Designing a minibinder for a bacterial SDR family NAD(P)-dependent oxidoreductase

The target oxidoreductase has this sequence: MTYFMPVAKFTENRFKLMIEVQVYAPFHLSQMVIPGMREKGAGWIINVSSHAALHPKLDQAAIGAGGTVYGMCKAALERFTTGLASELYRDNIAVNVIAPGLVATPGVVHHKLINESNKDMATPVEHMAEACLRLSHAPAQELSGRITYANDMMKEFDLTAADLLA

Our starting binder is: MNYDLFFYNPKPLGGEAMQIILMSDDFEGLGEKLLKFFKDAKERLKEYADSYDDDDDLTEEEYEEAMEELEEYEEKVKELIKKR

Here is the predicted structure of the unmutated complex.
């Protein structure tokens, strides 16, 4: 449940539920899979964050005040990810954060190739899927401990979205 | 490659809270642990919904969507166990 409310009005039960879903569950699921990944000598954990984890400017707090608890949870998840990546690095278990591309937000427009309209333009979902594929195959020595966005992954590794209809 | 991919996207429970775990996993007991995890999550959701604080109540729609999603994950885990 995504519950946006100013801190002063945020109820205790909704806060506990958000912590359980956004913070405890990723921790618990990670804890359950680590022994098997160690036995196998490989593993991949991808935690999904949000731009809400970014530190807002002070003059923007009043406009987006309802996102404080959600952003706190996502920042906690990002710090958990980097810590766990370090802990599991020598086990060849990659632990990374990916956030959906900023293309879906109104403040980010980055379409330098507008006139290539006959190609299937990848949606944020296809970029997310392709980035996740990269994060789920690379050895930990190559790609771990990252806090990144799907569109940035596509550019950094020169990836193209797979044709999922072929 | 023998990889099990688990999506945890409890949209009604946390919005974009998604964790993707990929492992070539056939170690004993993981499926049972995952079933327990989702069973326990359903019980906690019921306890939350039974809290009769009017300000904290889930809507009936929110509860039903969350329960359906947890049940879908449970069924996916049962299918993975049977394929082994």

Nothing here is measured in a lab: the structures are predicted, and each effect is judged from the modelled interface.

We begin with three binder edits: P to M at position 12, L to A at position 22 and K to I at position 33. The modelled interface improves greatly, and this becomes our reference, the design later edits build on. The binder shifts, with I33 in its first helix settling against target M32 and V33, and the loop backbone at M12 hydrogen-bonding to target Y3. A22, in the second strand, stays paired with target W44. Hydrophobic packing and reduced crowding may both contribute.

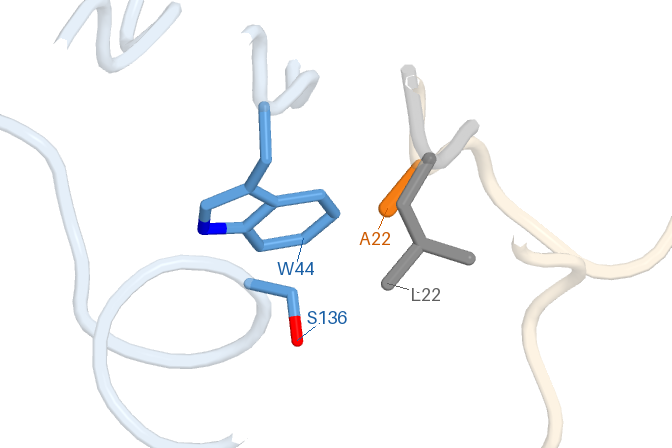
L to A at position 22, with the old side chain gray, the new one orange, and target W44 and S136 blue. Dashes in these pictures mark polar contacts in a single prediction; the description keeps to bonds found in a majority of the models.

Next come A to L at position 17, Q to M at position 19 and L to M at position 58. They are predicted to be harmless, without gain, so the reference stays. Strand residue 19 gives up hydrogen bonds to target P26, S30 and N47 but reaches L29, while loop residue 17 meets target V48. The added packing may offset the lost bonds.

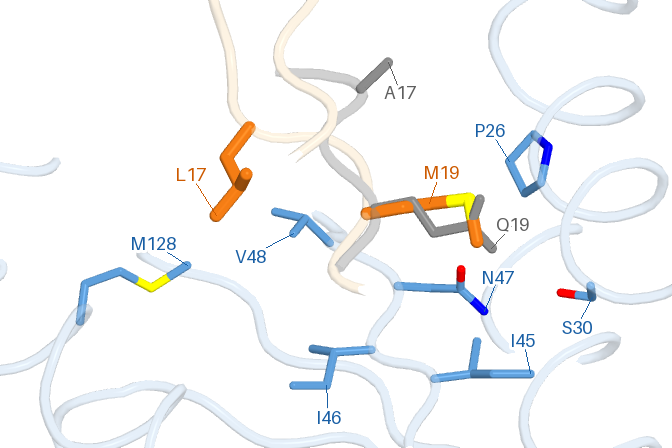
The edits at positions 17 and 19, with target P26, S30, N47 and V48.

Now take S to R at position 24, D to G at position 26 and D to S at position 57. The calculation is indifferent, and we keep the reference. The two loop aspartates surrender a salt bridge to target K40 and hydrogen bonds to T11, N13 and R14, suggesting that these polar contacts are dispensable here.

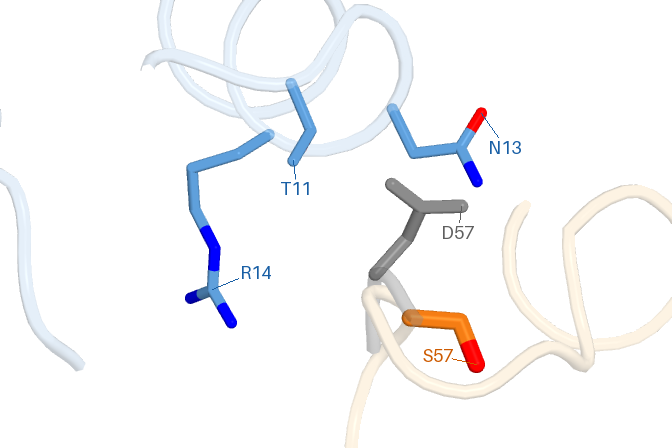
D to S at position 57, beside target T11, N13 and R14.

The next step combines E to D at position 16, A to L at position 22 and F to L at position 37. It is strongly disfavored by the calculation. The binder can no longer be placed reliably, so we know only what was disturbed: loop E16's hydrogen bond to target Y70, A22's fit against target W44, and helical F37's seat on target A25, H28, L29 and M32.

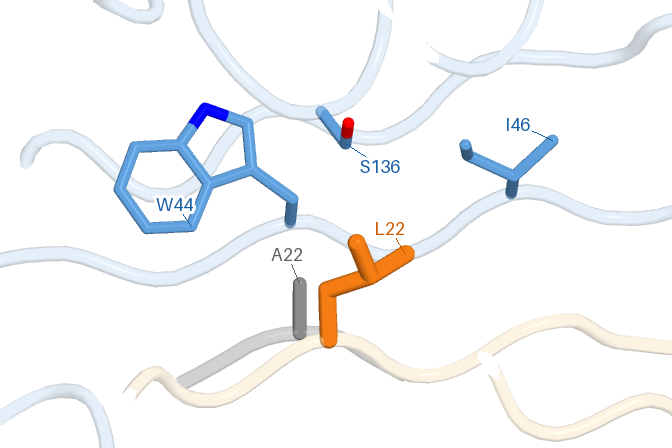
A to L at position 22, near target W44, I46 and S136.

With M to G at position 18, A to L at position 22 and L to E at position 45, the modelled interface deteriorates sharply. The binder's second strand loses its backbone hydrogen bonds to target V48 and W44. Flexible glycine may loosen one end while leucine crowds the other.

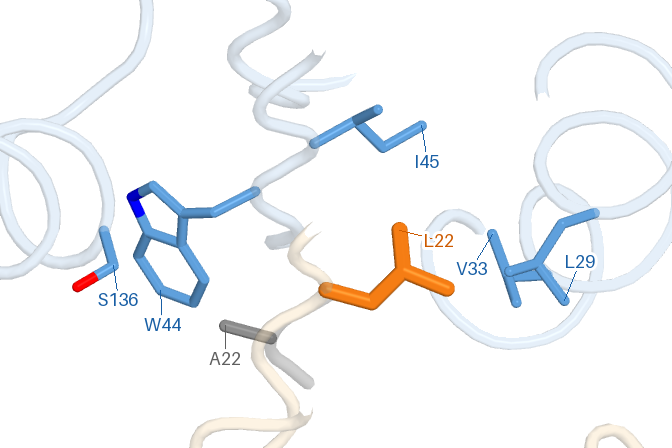
A to L at position 22, with target W44, I45 and S136.

Then we have E to L at position 16, Q to I at position 19 and F to L at position 37, a set predicted to be very harmful. Two hydrogen-bonding side chains and an aromatic ring go at once, and with no trustworthy placement we cannot apportion the damage.

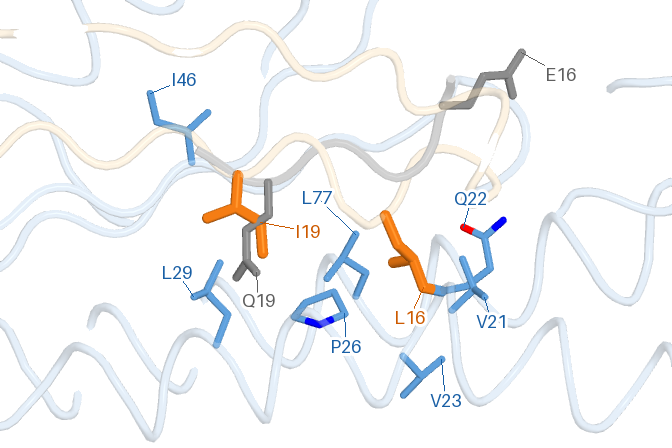
The edits at positions 16 and 19, among target V21, P26, L29 and L77.

Consider E to Y at position 16, A to D at position 17 and K to W at position 36. The calculation disfavors them heavily. The tryptophan adds contact with target H28, but residue 16 loses its bonds to target Y70 and K74. The aspartate lies against target V21, probably a poor neighbor for a charge.

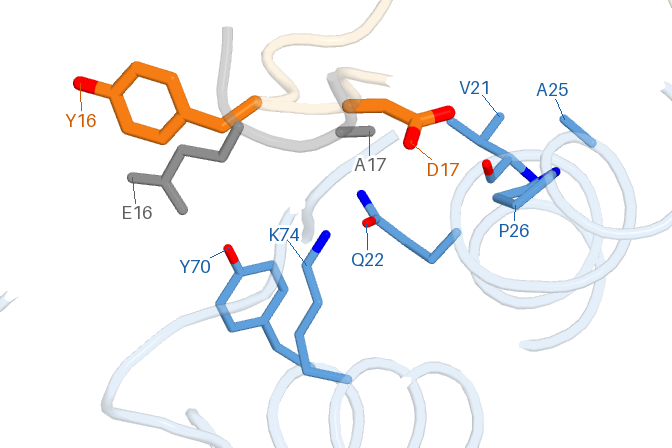
The edits at positions 16 and 17, with target V21, Y70 and K74.

After Y to Q at position 3, I to L at position 33 and F to L at position 37, the modelled interface deteriorates severely. In the reference, the binder's first-strand Y3 rests on target H137, and the two helix residues cover the patch around target M32. The new arrangement is too uncertain to interpret.

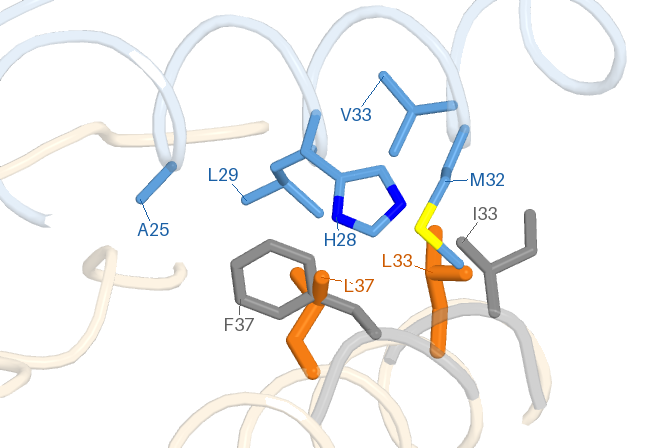
The edits at positions 33 and 37, facing target H28, L29, M32 and V33.

We turn to A to N at position 22, M to P at position 23 and Y to F at position 48. The modelled interface is essentially unchanged, and the reference stands. Asparagine preserves the pairing with target W44 and bonds to the backbone of target S136, so alanine is not the only option. Proline largely withdraws from target G36 and M37, while phenylalanine reaches target K16 and E20.

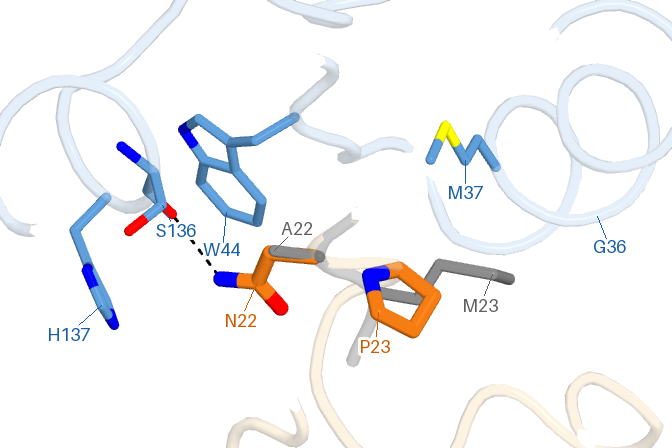
The edits at positions 22 and 23, with target G36, M37, W44 and S136.

The following step brings L to F at position 13, A to R at position 41 and, again, Y to F at position 48. It is predicted to be helpful, and all three enter the reference. Helix residue 41, previously without a steady contact, now forms a salt bridge with target E20 and touches A25. Loop residue 13 stays on target V21. The charge pair is a plausible cause, though it is not tested alone.

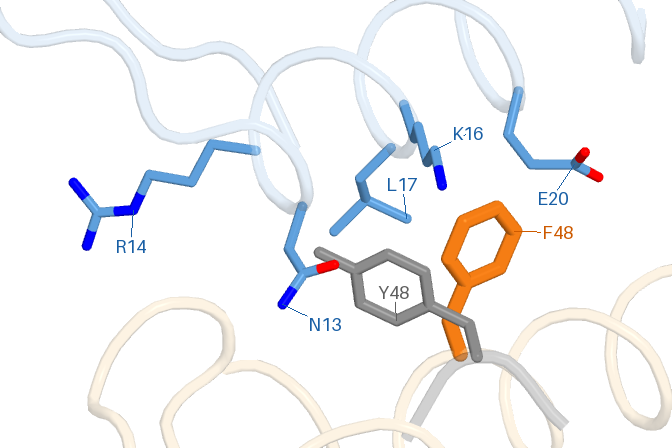
Y to F at position 48, beside target N13, K16, L17 and E20.

Next are M to V at position 18, S to P at position 24 and L to I at position 58. The calculation favors them, and the reference takes all three. Valine, which suits strands, keeps the backbone bond to target V48 and adds contact with P26. Proline nestles against target K40, A42 and W44, where serine hardly reached, and loop residue 58 moves from target M1 to L17. Closer packing probably explains the gain.

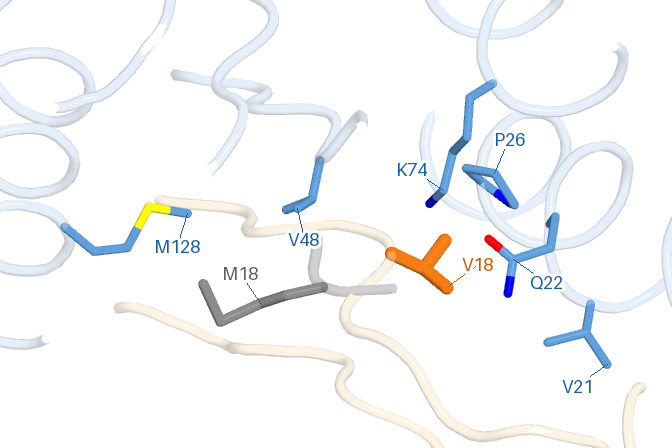
M to V at position 18, with target P26, V48 and K74.

Now we try P to E at position 24, R to I at position 41 and R to M at position 44. This is predicted to be very harmful. Both helix salt bridges to target E20 vanish, along with the packing on target Y24, and the new glutamate touches only target W44. Hydrophobic side chains seem poor replacements opposite an acid.

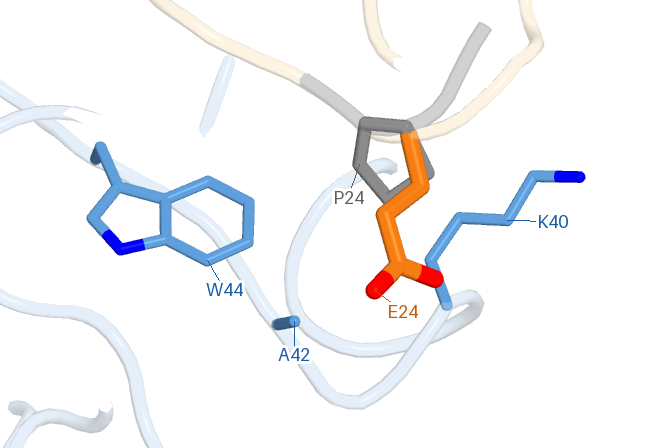
P to E at position 24, near target K40, A42 and W44.

With V to P at position 18, D to E at position 26 and R to Y at position 44, the modelled interface deteriorates greatly. The binder shifts, and residues 26 and 44 lose their salt bridges to target K40 and E20, respectively. Proline retains a backbone bond to target V48, but may distort the adjoining loop, where binder A17 loses its contacts.

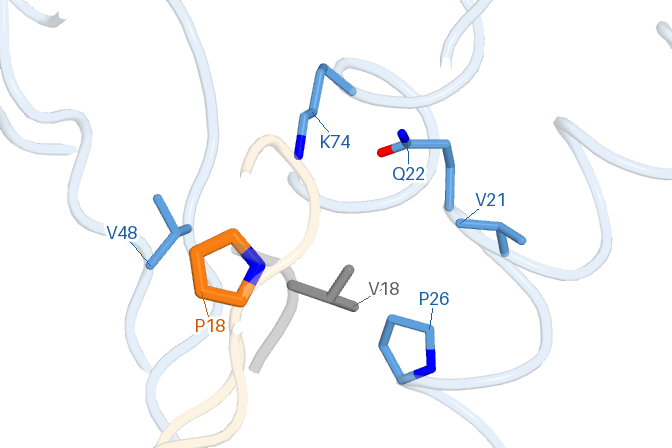
V to P at position 18, among target P26, V48 and K74.

Another step makes E to F at position 16, A to L at position 17 and R to K at position 44. It is disfavored by the calculation. The loop's hydrogen bonds to target Y70 and K74 disappear. Lysine, though positive, reproduces neither the salt bridge to target E20 nor the contact with Y24, so arginine's reach and flat end may matter.

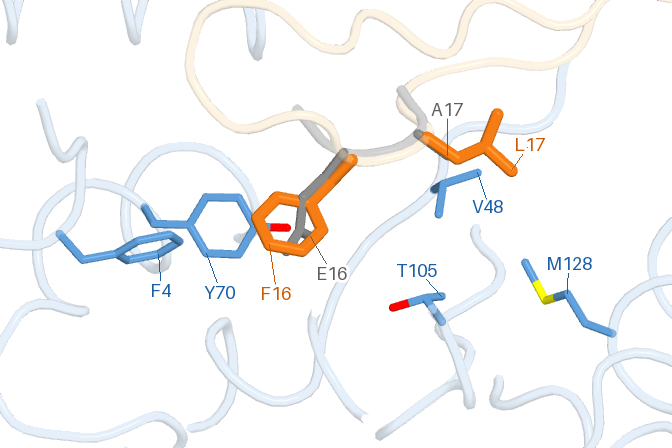
The edits at positions 16 and 17, with target V48 and Y70.

Then come A to G at position 17, F to L at position 37 and Y to N at position 52. The predicted harm is large. Glycine only grazes target V48 and K74, and loop residue 52 slips off target N13. Leucine still meets target L29 and M32 but misses A25. Every design carrying this leucine has fared much worse, which implicates it without isolating it.

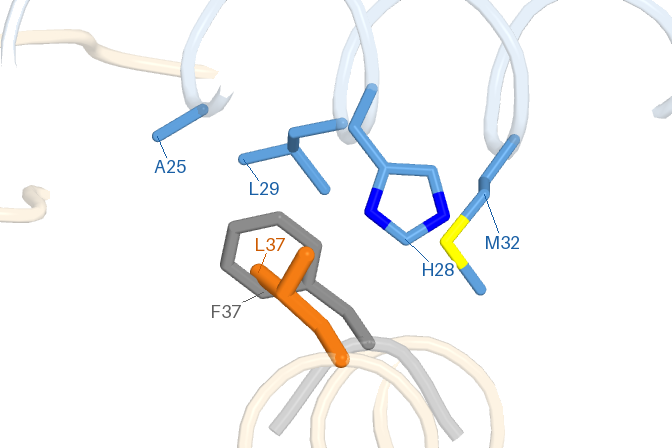
F to L at position 37, facing target A25, H28, L29 and M32.

Take L to T at position 5, Q to F at position 19 and R to W at position 44. The modelled interface deteriorates. Residue 5, in the first strand, has no lasting target contact either way. Both new rings find surfaces to lie on, which apparently does not repay the loss of glutamine's hydrogen bonds and arginine's salt bridge.

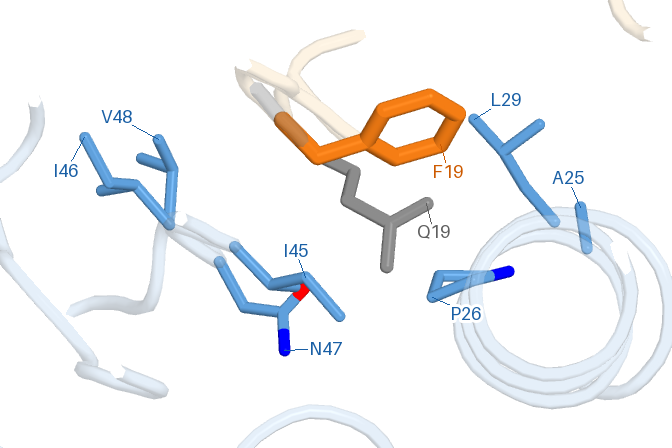
Q to F at position 19, with target P26, L29 and N47.

We move to F to V at position 13, Y to I at position 52 and I to E at position 58. These loop edits are predicted to be harmful. Valine finds target Q22 and glutamate pairs with target R14, but the lost packing on target Y3, N13 and L17 seems to count for more.

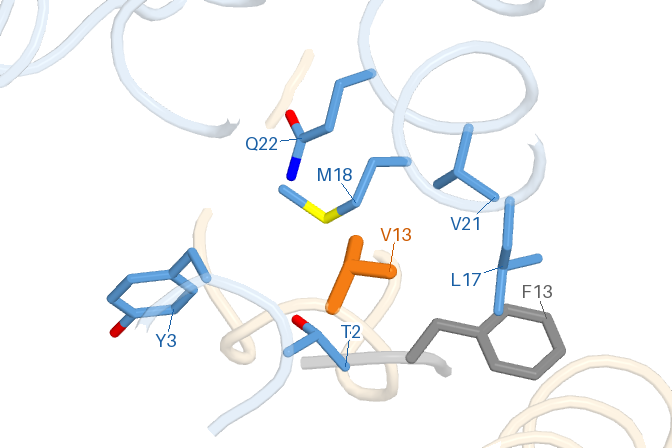
F to V at position 13, near target Y3, L17, V21 and Q22.

Now consider Q to M at position 19, K to S at position 36 and F to I at position 48. The calculation disfavors this step. Residue 19 loses its hydrogen bonds and serine scarcely reaches target M32, while isoleucine still meets target K16 and E20. Since the same methionine was tolerated earlier, the accompanying edits or the changed background may be responsible.

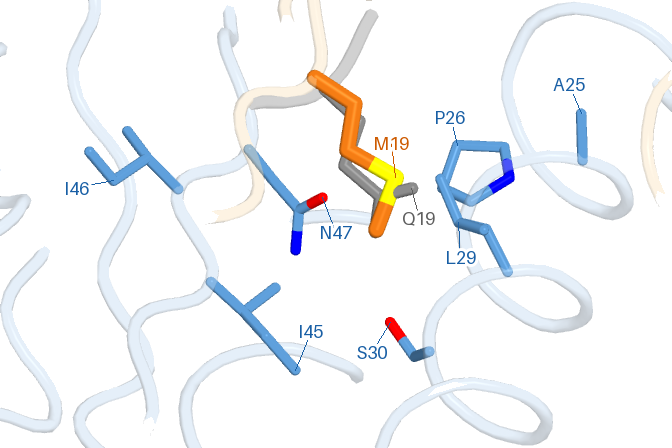
Q to M at position 19, beside target P26, L29, S30 and N47.

The best design overall, strongly favored by the calculation over the start, is the reference carrying M12, F13, V18, A22, P24, I33, R41, F48 and I58: MNYDLFFYNPKMFGGEAVQIIAMPDDFEGLGEILLKFFKDRKERLKEFADSYDDDDDITEEEYEEAMEELEEYEEKVKELIKKR

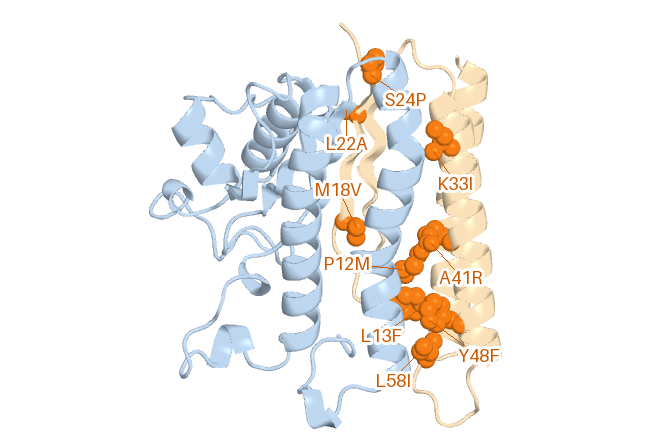
The final complex, with the target pale blue, the binder pale orange and the side chains that differ from the start as orange spheres.

So what does this target want? The edits always came in groups, so lessons about single positions are inferences. The predictions favor a binder strand, positions 18 to 24, whose backbone pairs with target V48, I46 and W44. It does best with valine at 18, a hydrogen-bonding glutamine at 19, a compact residue at 22 and proline at 24. On the binder's helix, they favor hydrophobic I33 and aromatic F37 over the patch around target M32, with arginines at 41 and 44 facing target E20 and Y24. In the loops, they favor hydrophobic residues at 13 and 58 against target L17, and glutamate at 16 for target Y70.

The same predictions argue against leucine at 22 or 37, glycine or proline at 18, and replacing E16 or either arginine. Extra hydrophobic contact seems most useful when it leaves the strand pairing and the salt bridges to target E20 intact.